Side-chain swaps in an antibody Fv modelled against an archaeal DUF5615 domain-containing protein

Target sequence: MEERFLLDENVPVSIIEFLRRKGFQARRVTEAAGRGVSNGHVVDLAARSGEVILTLDSDFLIPRFNQTTKVIVVDVHPRTPPVVTQLLERYLEDCLSLLKTTKVVRVTKTGPILAENQ

Starting Fv: VH: QVQLLESGGKLVKPGGSLRLSCAASGFTFSDSDMIWIRQAPGKGLEWISYIFAEGGSTIYADSLMGRFTISRDNAKNSLYLQMNSLRTEDTAVYYCARRAVSVTLSDYSFSIKNHWGQGTLVTVSS VL: DIVMTQSPLSLPVTPGEPASISCRSSQSLLLSNGINYLEWYLQKPGQSPQLLIYLASNRASGVPDRFSGSGSGTDFTLKISRVEAEDAGVYYCMQRFDVPFTFGGGTKVEIK

Folding the sequences together gives this model.
């Protein structure tokens, strides 16, 4: 378990605890840089630290934002902690396997999909 | 059979509003990203907006932001485009399109599903 | 905005002969993962567009292998190895690297 996660502001706080129980290092953007940080600043922060970004923000699906960092975009509704946690419990390992060969993975209720950019 | 059917295109005056609909059938609508594209008469294609599947997140062309709103109703298998403050340069055939990426988890191979409707004509003229 | 420039604007082709269409972008479409975010579409007369090629070189499902895409960075080419009558129409390249996603101006392929 070598990956480290940077959680975007819109990710439920309980997801940090879920990731840590799975043996990953995880922190929030708000802990690292405060509130209201732009997507560009999130990318810059993750690039410096070598972290994988975990987010609900679809703007990360645009290839320009993925030049330097790996991103998991959780595409689910509703975006409640139980739904997001269940999705990651089921598919996080597959997402990490895909990230070995791509920068961006989108995960939905039916499984991980490559973003439009791969 | 995959079908996308746009409706709601008509003649409207500048400054007016219009709502376009796209009825989808033949696929799991809630698993597909949806797109609006337009084509002015005798011109090329212009991307308008993108709405993602389950979460419903949206992306717009900057020049149209604030005037156009994409939305979806997954229970009704329907995509919508609300157009406000219409201008003559908005005259075009408006297409809805499906875009979905499938991943086979056994080998992580993927394919893209892309289907377009027939389009609906919006004319903005005084 | 990323500007997409196609050439030629019009391409008359004899059936059975090859065709080649050029697309140039105002900035690189190549991401650090080695992937080019360029697509090709065909709009046949009286029809809506259809996807031919994605990620610069991958054929969409059901697209005949006479269609091939190549290129990288800012310069891309669509080739048809042996043009058939049903290939007539307007070909568009499109970038999906950055918003707004933009199309080229089109290349009209006509069968002589």
């Amino acid at each position: 378990m070598e990956e480290r996660f940077l959680l975007d502001e819109n990710v439920p706080v309980s997801i940090i605890e879920f990731l840590r129980r799975k043996g990953f290092q995880a922190r929030r953007v708000t802990e690292a840089a405060g509130r209201g940080v732009s997507n560009g600043h999130v990318v810059d922060l993750a690039a410096r630290s070598g972290e994988v970004i975990l987010t609900l923000d679809s703007d990360f699906l645009i290839p320009r934002f993925n030049q330097t960092t790996k991103v998991i975009v959780v595409d689910v509704h509703p975006r409640t902690p139980p739904v997001v946690t269940q999705l990651l419990e089921r598919y996080l390992e597959d997402c990490l396997s895909l990230l070995k060969t791509t920068k961006v993975v989108r995960v939905t209720k039916t499984g991980p999909i490559l973003a439009e950019n791969q | 059979q995959v079908q996308l059917l746009e409706s709601g295109g008509k003649l409207v005056k500048p400054g007016g509003s219009l709502r376009l609909s796209c009825a989808a059938s033949g696929f799991t609508f809630s698993d597909s990203d949806m797109i609006w594209i337009r084509q002015a008469p005798g011109k090329g294609l212009e991307w308008i907006s993108y709405i993602f599947a389950e979460g419903g997140s949206t992306i717009y062309a900057d020049s149209l932001m604030g005037r156009f709103t994409i939305s979806r109703d997954n229970a009704k298998n329907s995509l919508y485009l609300q157009m406000n403050s219409l201008r003559t340069e908005d005259t075009a055939v408006y297409y809805c399109a499906r875009r979905a990426v499938s991943v086979t988890l056994s080998d992580y191979s993927f394919s893209i599903k892309n289907h377009w409707g027939q389009g609906t004509l919006v004319t903005v003229s005084s | 905005d990323i500007v997409m420039t196609q050439s030629p604007l019009s391409l008359p082709v004899t059936p059975g002969e090859p065709a080649s269409i050029s697309c140039r972008s105002s900035q690189s479409l190549l991401l650090s993962n080695g992937i080019n975010y360029l697509e090709w579409y065909l709009q046949k007369p009286g029809q809506s567009p259809q996807l031919l090629i994605y990620l610069a070189s991958n054929r969409a499902s059901g697209v005949p292998d006479r269609f091939s895409g190549s290129g990288s960075g800012t310069d891309f080419t669509l080739k048809i190895s042996r043009v058939e009558a049903e290939d007539a129409g307007v070909y568009y390249c499109m970038q999906r690297f950055d918003v707004p996603f933009t199309f080229g101006g089109g290349t009209k392929v006509e069968i002589k």

Binder residues carry the prefix H: (heavy chain) or L: (light chain), and unprefixed residues belong to the target. Numbering is sequential along each chain and follows no antibody scheme. All structures and outcomes were predicted by modelling, and none was tested experimentally.

The site combined helix, strand and loop residues. In the starting model, CDR-H1 and CDR-H2 faced Ser58, Leu61, Ile62 and a charged patch around Asp75, Arg79 and Arg106. CDR-H3 covered Ser97, Leu98 and the C-terminal stretch from Ile113 to Gln118. The light chain lay along the loop from Ile62 to Gln67 and also reached Glu116 and Gln118. Each design was built on and compared with the current lead, initially the starting Fv.

1. Swapping H:Phe52 to Asp was predicted to be damaging. The CDR-H2 ring had rested against Ser58 and Leu61, whereas the variant could not be placed reliably on the target. A short, charged side chain probably made a poor substitute for that hydrophobic packing.

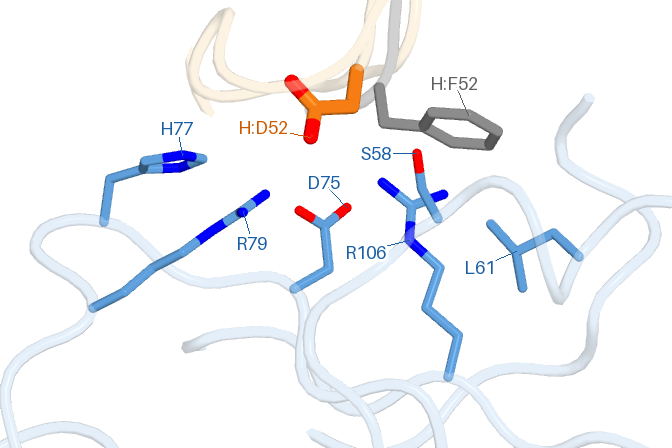
H:Phe52 to Asp near Ser58, Leu61 and Asp75, with the old side chain in gray, the new one in orange and target residues in blue. Only one of the repeated predictions is pictured each time, with dashes for its possible hydrogen bonds; only those that persist from model to model count as bonds in the text.

2. A design combining H:Phe52 to Tyr, H:Gly55 to Asp and H:Arg99 to Tyr underperformed in silico. The original residues had supplied, respectively, packing against Ser58 and Leu61, a backbone hydrogen bond to Asp75 and a salt bridge to Glu116. No dependable complex emerged, and the loss could not be assigned to any one swap.

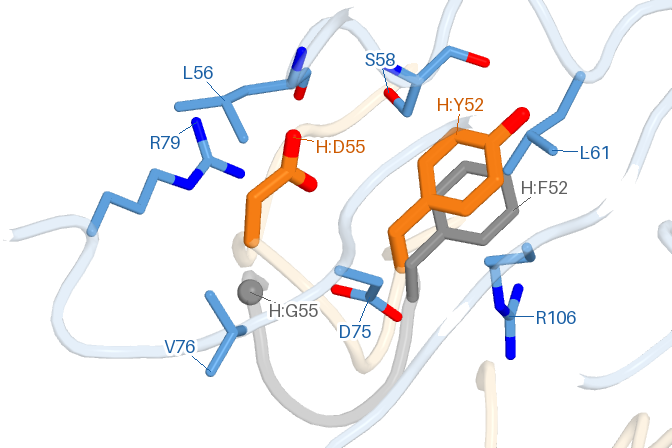
H:Phe52 to Tyr and H:Gly55 to Asp, superimposed on the earlier pose, with Ser58, Leu61 and Asp75.

3. With H:Gly55 to Asp alone, computed binding went down. The glycine backbone had hydrogen-bonded to Asp75, and the variant's binding mode was uncertain. Repulsion between neighbouring carboxylates was a plausible cause, and may also have affected design 2.

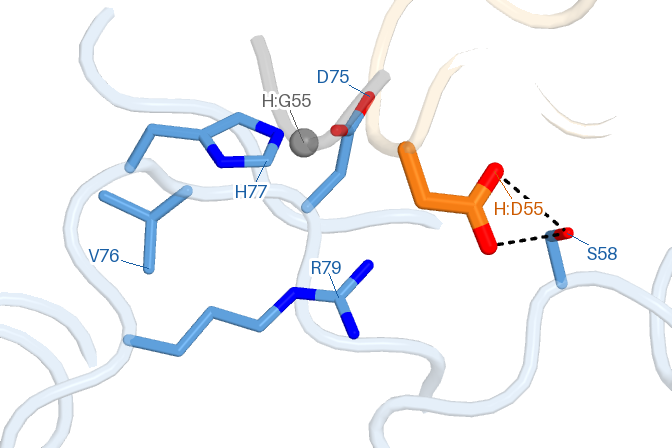
H:Gly55 to Asp, with Asp75, Val76 and Arg79.

4. The swap of H:Glu54 to Gly came out ahead in the prediction and gave the new current lead. Glutamate had lain against Val76 and Lys109, while glycine hydrogen-bonded through its backbone to Asp75. Removing an acidic side chain may have eased the approach of CDR-H2 to that aspartate. Elsewhere, L:Tyr37 gained a hydrogen bond to the Glu116 backbone.

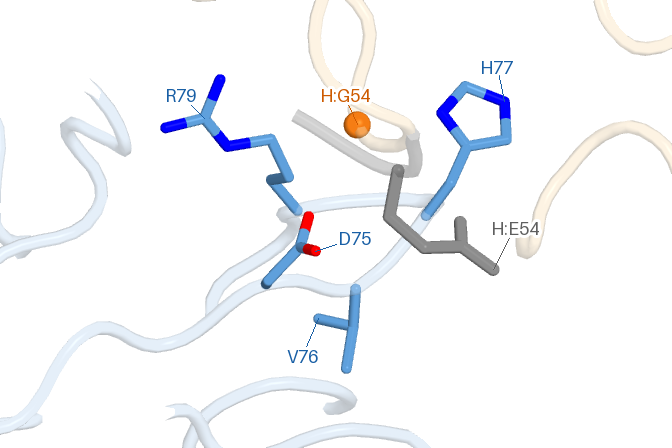
H:Glu54 to Gly beside Asp75 and Val76, with the old binder superimposed on the new pose.

5. Changing L:Leu31 to Ile was predicted to be tolerated, without benefit, and the current lead stayed. This CDR-L1 position kept its contact with Gln67 but lost Pro63. The bond from L:Tyr37 to Glu116 also disappeared, perhaps offset by new contacts from H:Asp31 to Thr110 and from H:Tyr108 to Asp94 and Ser97.

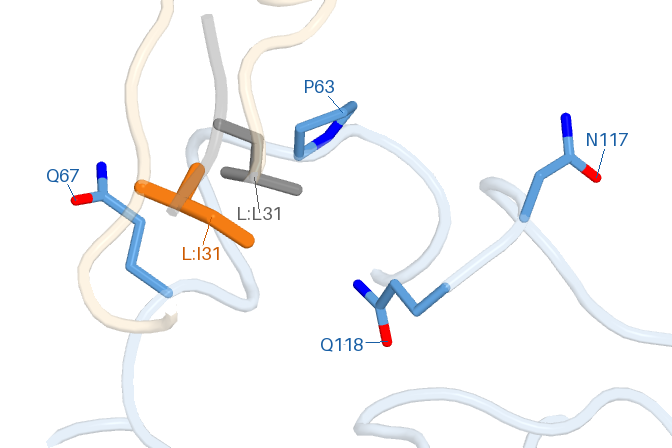
L:Leu31 to Ile, with Pro63 and Gln67.

6. The design carrying H:Val101 to Tyr, H:Val103 to Trp and L:Arg96 to Lys was expected to be a weaker binder. Like the valines they replaced, the larger CDR-H3 rings only grazed the target around Leu114. Lysine preserved the positive charge but lost the salt bridge to Glu116, possibly for lack of arginine's reach and forked tip. The separate effects were unresolved.

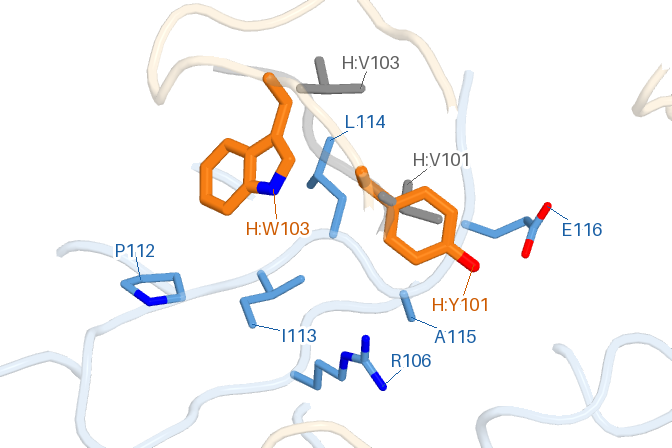
H:Val101 to Tyr and H:Val103 to Trp near Ile113, Leu114 and Glu116, with the old binder overlaid on the new pose.

7. Together, H:Ser30 to Tyr, H:Ala53 to Lys and H:Ser57 to Tyr came out far behind in the prediction. H:Ser30 had brushed Lys109, H:Ala53 had lightly touched Asp75 and Arg106, and H:Ser57 had sat against Ser58. All were replaced by much larger residues, so crowding was possible, but the modelled complex was too uncertain to confirm it.

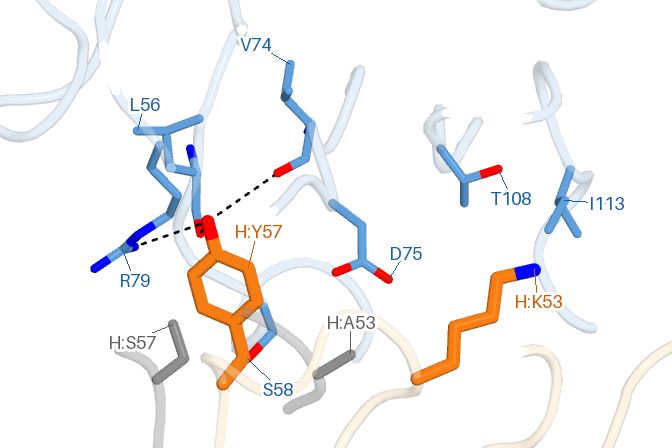
H:Ser57 to Tyr and H:Ala53 to Lys, with Ser58, Asp75 and Arg79.

8. When H:Ser30 to Trp, L:Ser32 to His and L:Asp98 to Tyr were combined, computed binding went down sharply. The serines had made only marginal contact with Lys109 and Gln67, whereas L:Asp98 had formed a salt bridge with Arg64. Losing that charge pair may have mattered, although the swaps were not separated and no reliable structure was obtained.

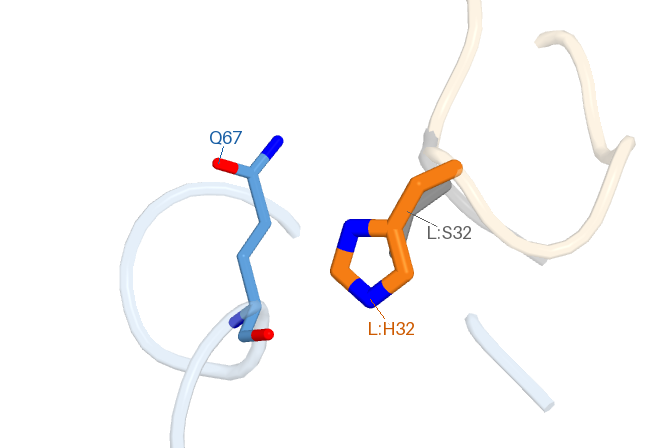
L:Ser32 to His beside Gln67, with the variant superimposed on the earlier pose.

9. The swap of L:Asn33 to Asp underperformed in silico. Asparagine had hydrogen-bonded to the Asn117 backbone and packed against Gln118, but aspartate merely skimmed Lys103. The amide's hydrogen-bond donor, which a carboxylate lacks, probably suited this position. L:Tyr37 also lost contacts with Glu116 and Asn117, and gains along the heavy chain did not compensate.

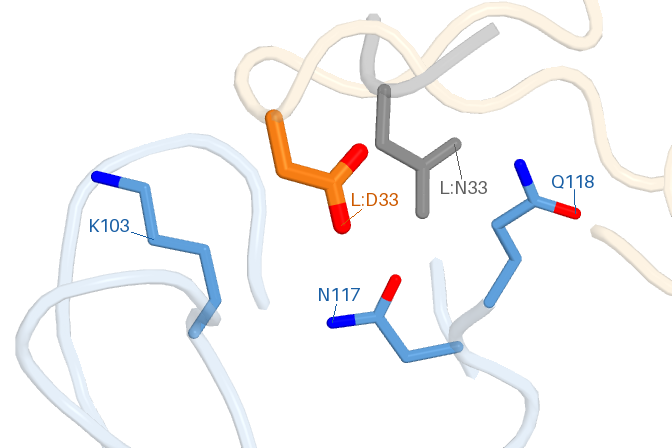
L:Asn33 to Asp, with Lys103, Asn117 and Gln118.

10. Changing L:Phe97 to Leu was predicted to be damaging. The backbone-to-backbone hydrogen bond with Arg64 gave way to glancing contacts with Ile62, Pro63 and Arg64. Because the lost bond involved only main-chain atoms, the side chain may have acted indirectly, by shaping CDR-L3.

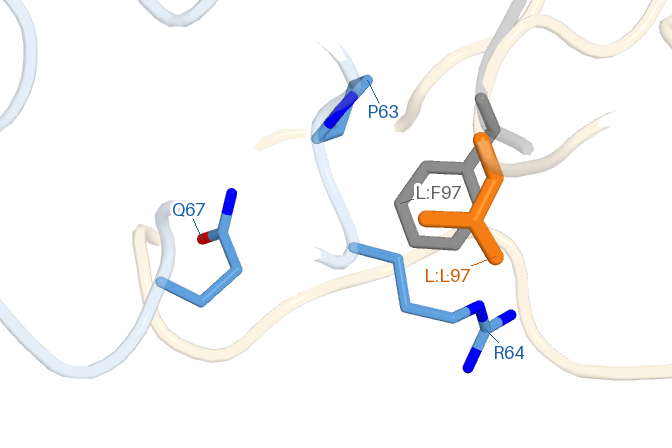
L:Phe97 to Leu, with Pro63, Arg64 and Gln67.

11. Combining H:Gly54 to Asn, H:Ser57 to Asp and L:Tyr37 to Val left computed binding about level, and the swaps were not kept. H:Asp57 gained hydrogen bonds to Ser58 and a salt bridge to Arg79, but sat near the target's like-charged Asp57. H:Asn54 traded the backbone bond to Asp75 for packing against Asp75 and Val76. L:Val37 retained Pro63 but lost the bonds to the Glu116 and Asn117 backbones. Gains and losses may have cancelled.

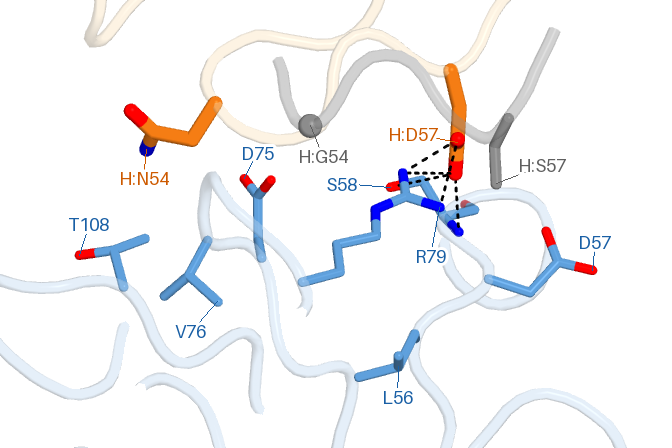
H:Ser57 to Asp and H:Gly54 to Asn, with target Asp57, Ser58, Asp75 and Arg79.

12. The design with H:Ala53 to Pro was expected to be a weaker binder. Both residues made only slight contact with Asp75 and Arg106, so the contacts did not explain the result. Proline's constrained backbone might have suited the CDR-H2 loop poorly.

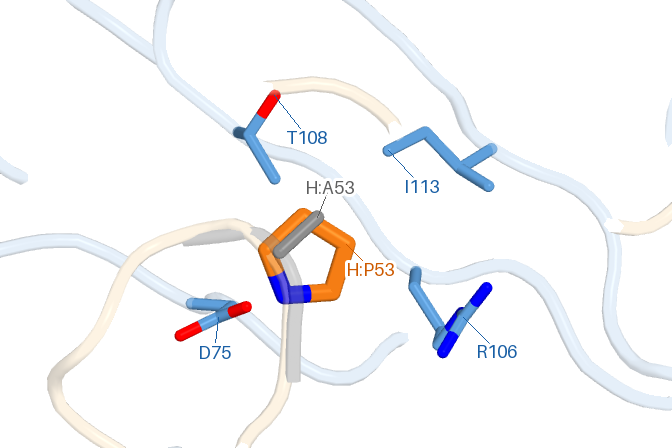
H:Ala53 to Pro near Asp75 and Arg106, with the old binder overlaid on the new pose.

13. Swapping H:Gly55 to Ser was predicted to be advantageous, and this design became the current lead. In the preceding lead, the glycine had no longer held a steady target contact. Serine hydrogen-bonded to Asp75 through both its backbone and its hydroxyl. A small neutral donor apparently complemented the carboxylate that the aspartate of design 3 would have repelled.

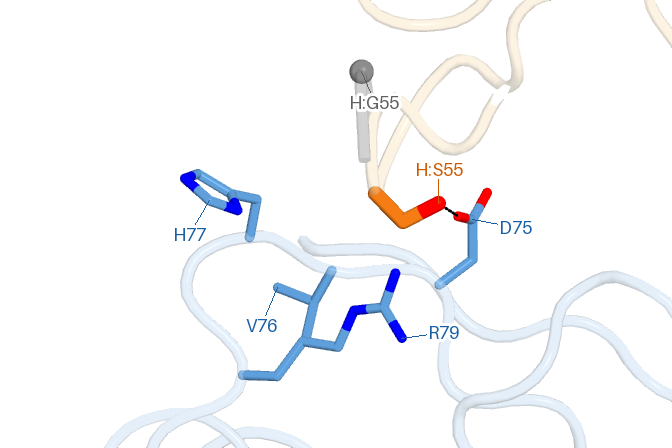
H:Gly55 to Ser near Asp75 and Arg79, with the old binder superimposed on the new pose.

14. With H:Val101 to Gly, the design came out behind in the prediction. Valine had packed against Glu116 in the current lead, whereas glycine only brushed Ile113. The hydrogen bond from L:Tyr37 also shifted from the Glu116 backbone to that of Asn117. Lost packing and a more flexible CDR-H3 were possible causes.

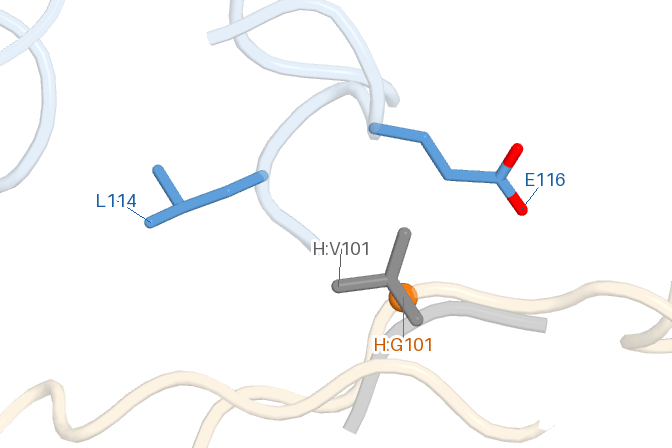
H:Val101 to Gly, with Leu114 and Glu116.

15. The swap of L:Phe97 to Trp underperformed in silico. Tryptophan kept the backbone bond and packing with Arg64 and also reached Gln67, so the local contacts offered no explanation. The cost may have arisen elsewhere: despite some new CDR-H3 packing, H:Gly54 lost its bond to Asp75, while H:Arg99 lost packing and L:Tyr37 a hydrogen bond at Glu116.

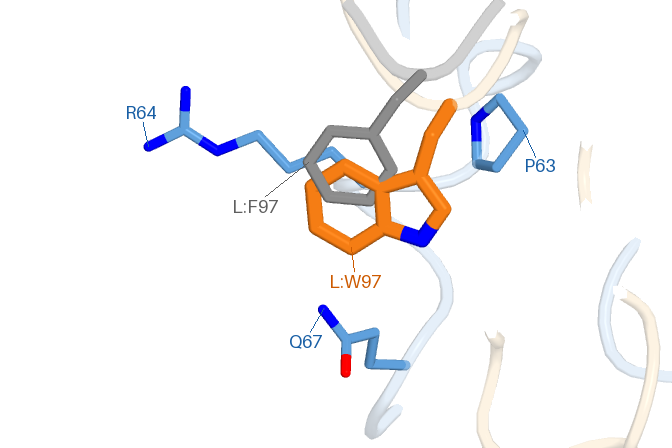
L:Phe97 to Trp, with Pro63, Arg64 and Gln67.

16. Changing H:Phe110 to Tyr made little difference to computed binding, and the current lead was retained. The ring stayed against Gln118 and gained a hydrogen bond to the Glu116 backbone, but left Leu114. This appeared to be a roughly even exchange of hydrophobic for polar contact.

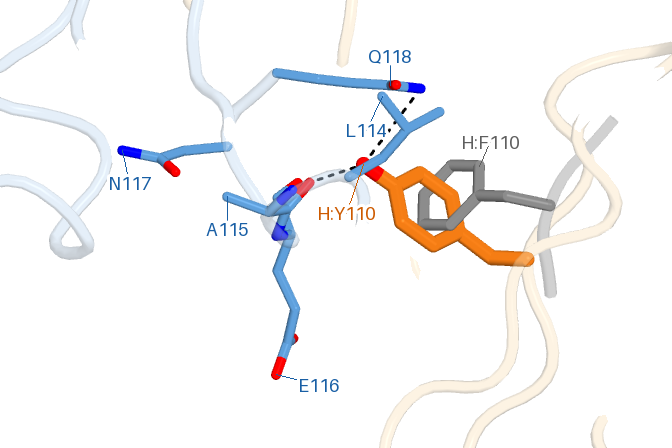
H:Phe110 to Tyr, with Leu114, Glu116 and Gln118.

17. A design combining H:Val103 to Ser, L:Leu31 to Val and L:Phe97 to Trp outperformed the current lead in silico and replaced it. Where valine had scarcely reached Leu114, H:Ser103 packed against it and hydrogen-bonded to its backbone, and nearby H:Leu105 gained contact with Leu98 and Leu114. L:Val31 kept Gln67 but lost Pro63, while L:Trp97 preserved the Arg64 contacts. Since the tryptophan alone had been unfavourable, the gain presumably depended on the other swaps or on the combination, but neither of those swaps was tried separately.

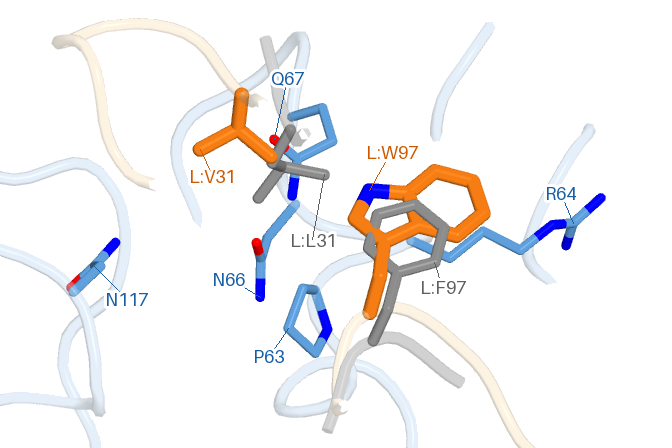
L:Phe97 to Trp and L:Leu31 to Val, with Pro63, Arg64 and Gln67.

Design 17 was the best overall. It had a confidently modelled interface and was expected to be a far stronger binder than the starting Fv. It carried H:Glu54 to Gly, H:Gly55 to Ser, H:Val103 to Ser, L:Leu31 to Val and L:Phe97 to Trp.

Final Fv: VH: QVQLLESGGKLVKPGGSLRLSCAASGFTFSDSDMIWIRQAPGKGLEWISYIFAGSGSTIYADSLMGRFTISRDNAKNSLYLQMNSLRTEDTAVYYCARRAVSSTLSDYSFSIKNHWGQGTLVTVSS VL: DIVMTQSPLSLPVTPGEPASISCRSSQSLLVSNGINYLEWYLQKPGQSPQLLIYLASNRASGVPDRFSGSGSGTDFTLKISRVEAEDAGVYYCMQRWDVPFTFGGGTKVEIK

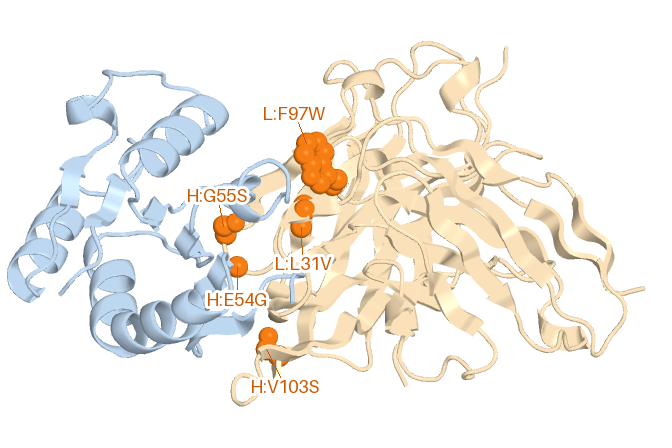
The final complex, with the target in pale blue, the binder in pale orange and side chains that differ from the start as orange spheres.

Overall, the predictions favoured small, uncharged hydrogen-bond donors facing Asp75, as provided by the H:Gly54 backbone and H:Ser55. Beside them, H:Phe52 supplied aromatic packing against Ser58 and Leu61, and aliphatic H:Ile59 and L:Val99 covered Ile62. The best model also kept complementary charges: H:Asp33 with Arg106, L:Asp98 with Arg64, and both H:Arg99 and L:Arg96 with Glu116.

Along the target's C-terminal stretch, the predictions preferred H:Val101 to glycine and the amide of L:Asn33 to an acid, while H:Phe110 could equally be tyrosine. H:Ser103 and H:Leu105 offered a hydroxyl and hydrophobic packing to Leu114, although support for the serine came only from a combined design. At Arg64, the original L:Phe97 was preferred to either single replacement, and tryptophan was carried forward only alongside other swaps.

The predictions argued against acidic residues at H:54 or H:55, aspartate at H:52 and proline at H:53. Less directly, the combined designs cautioned against removing salt bridges or placing several bulky side chains where small ones had only lightly touched the target.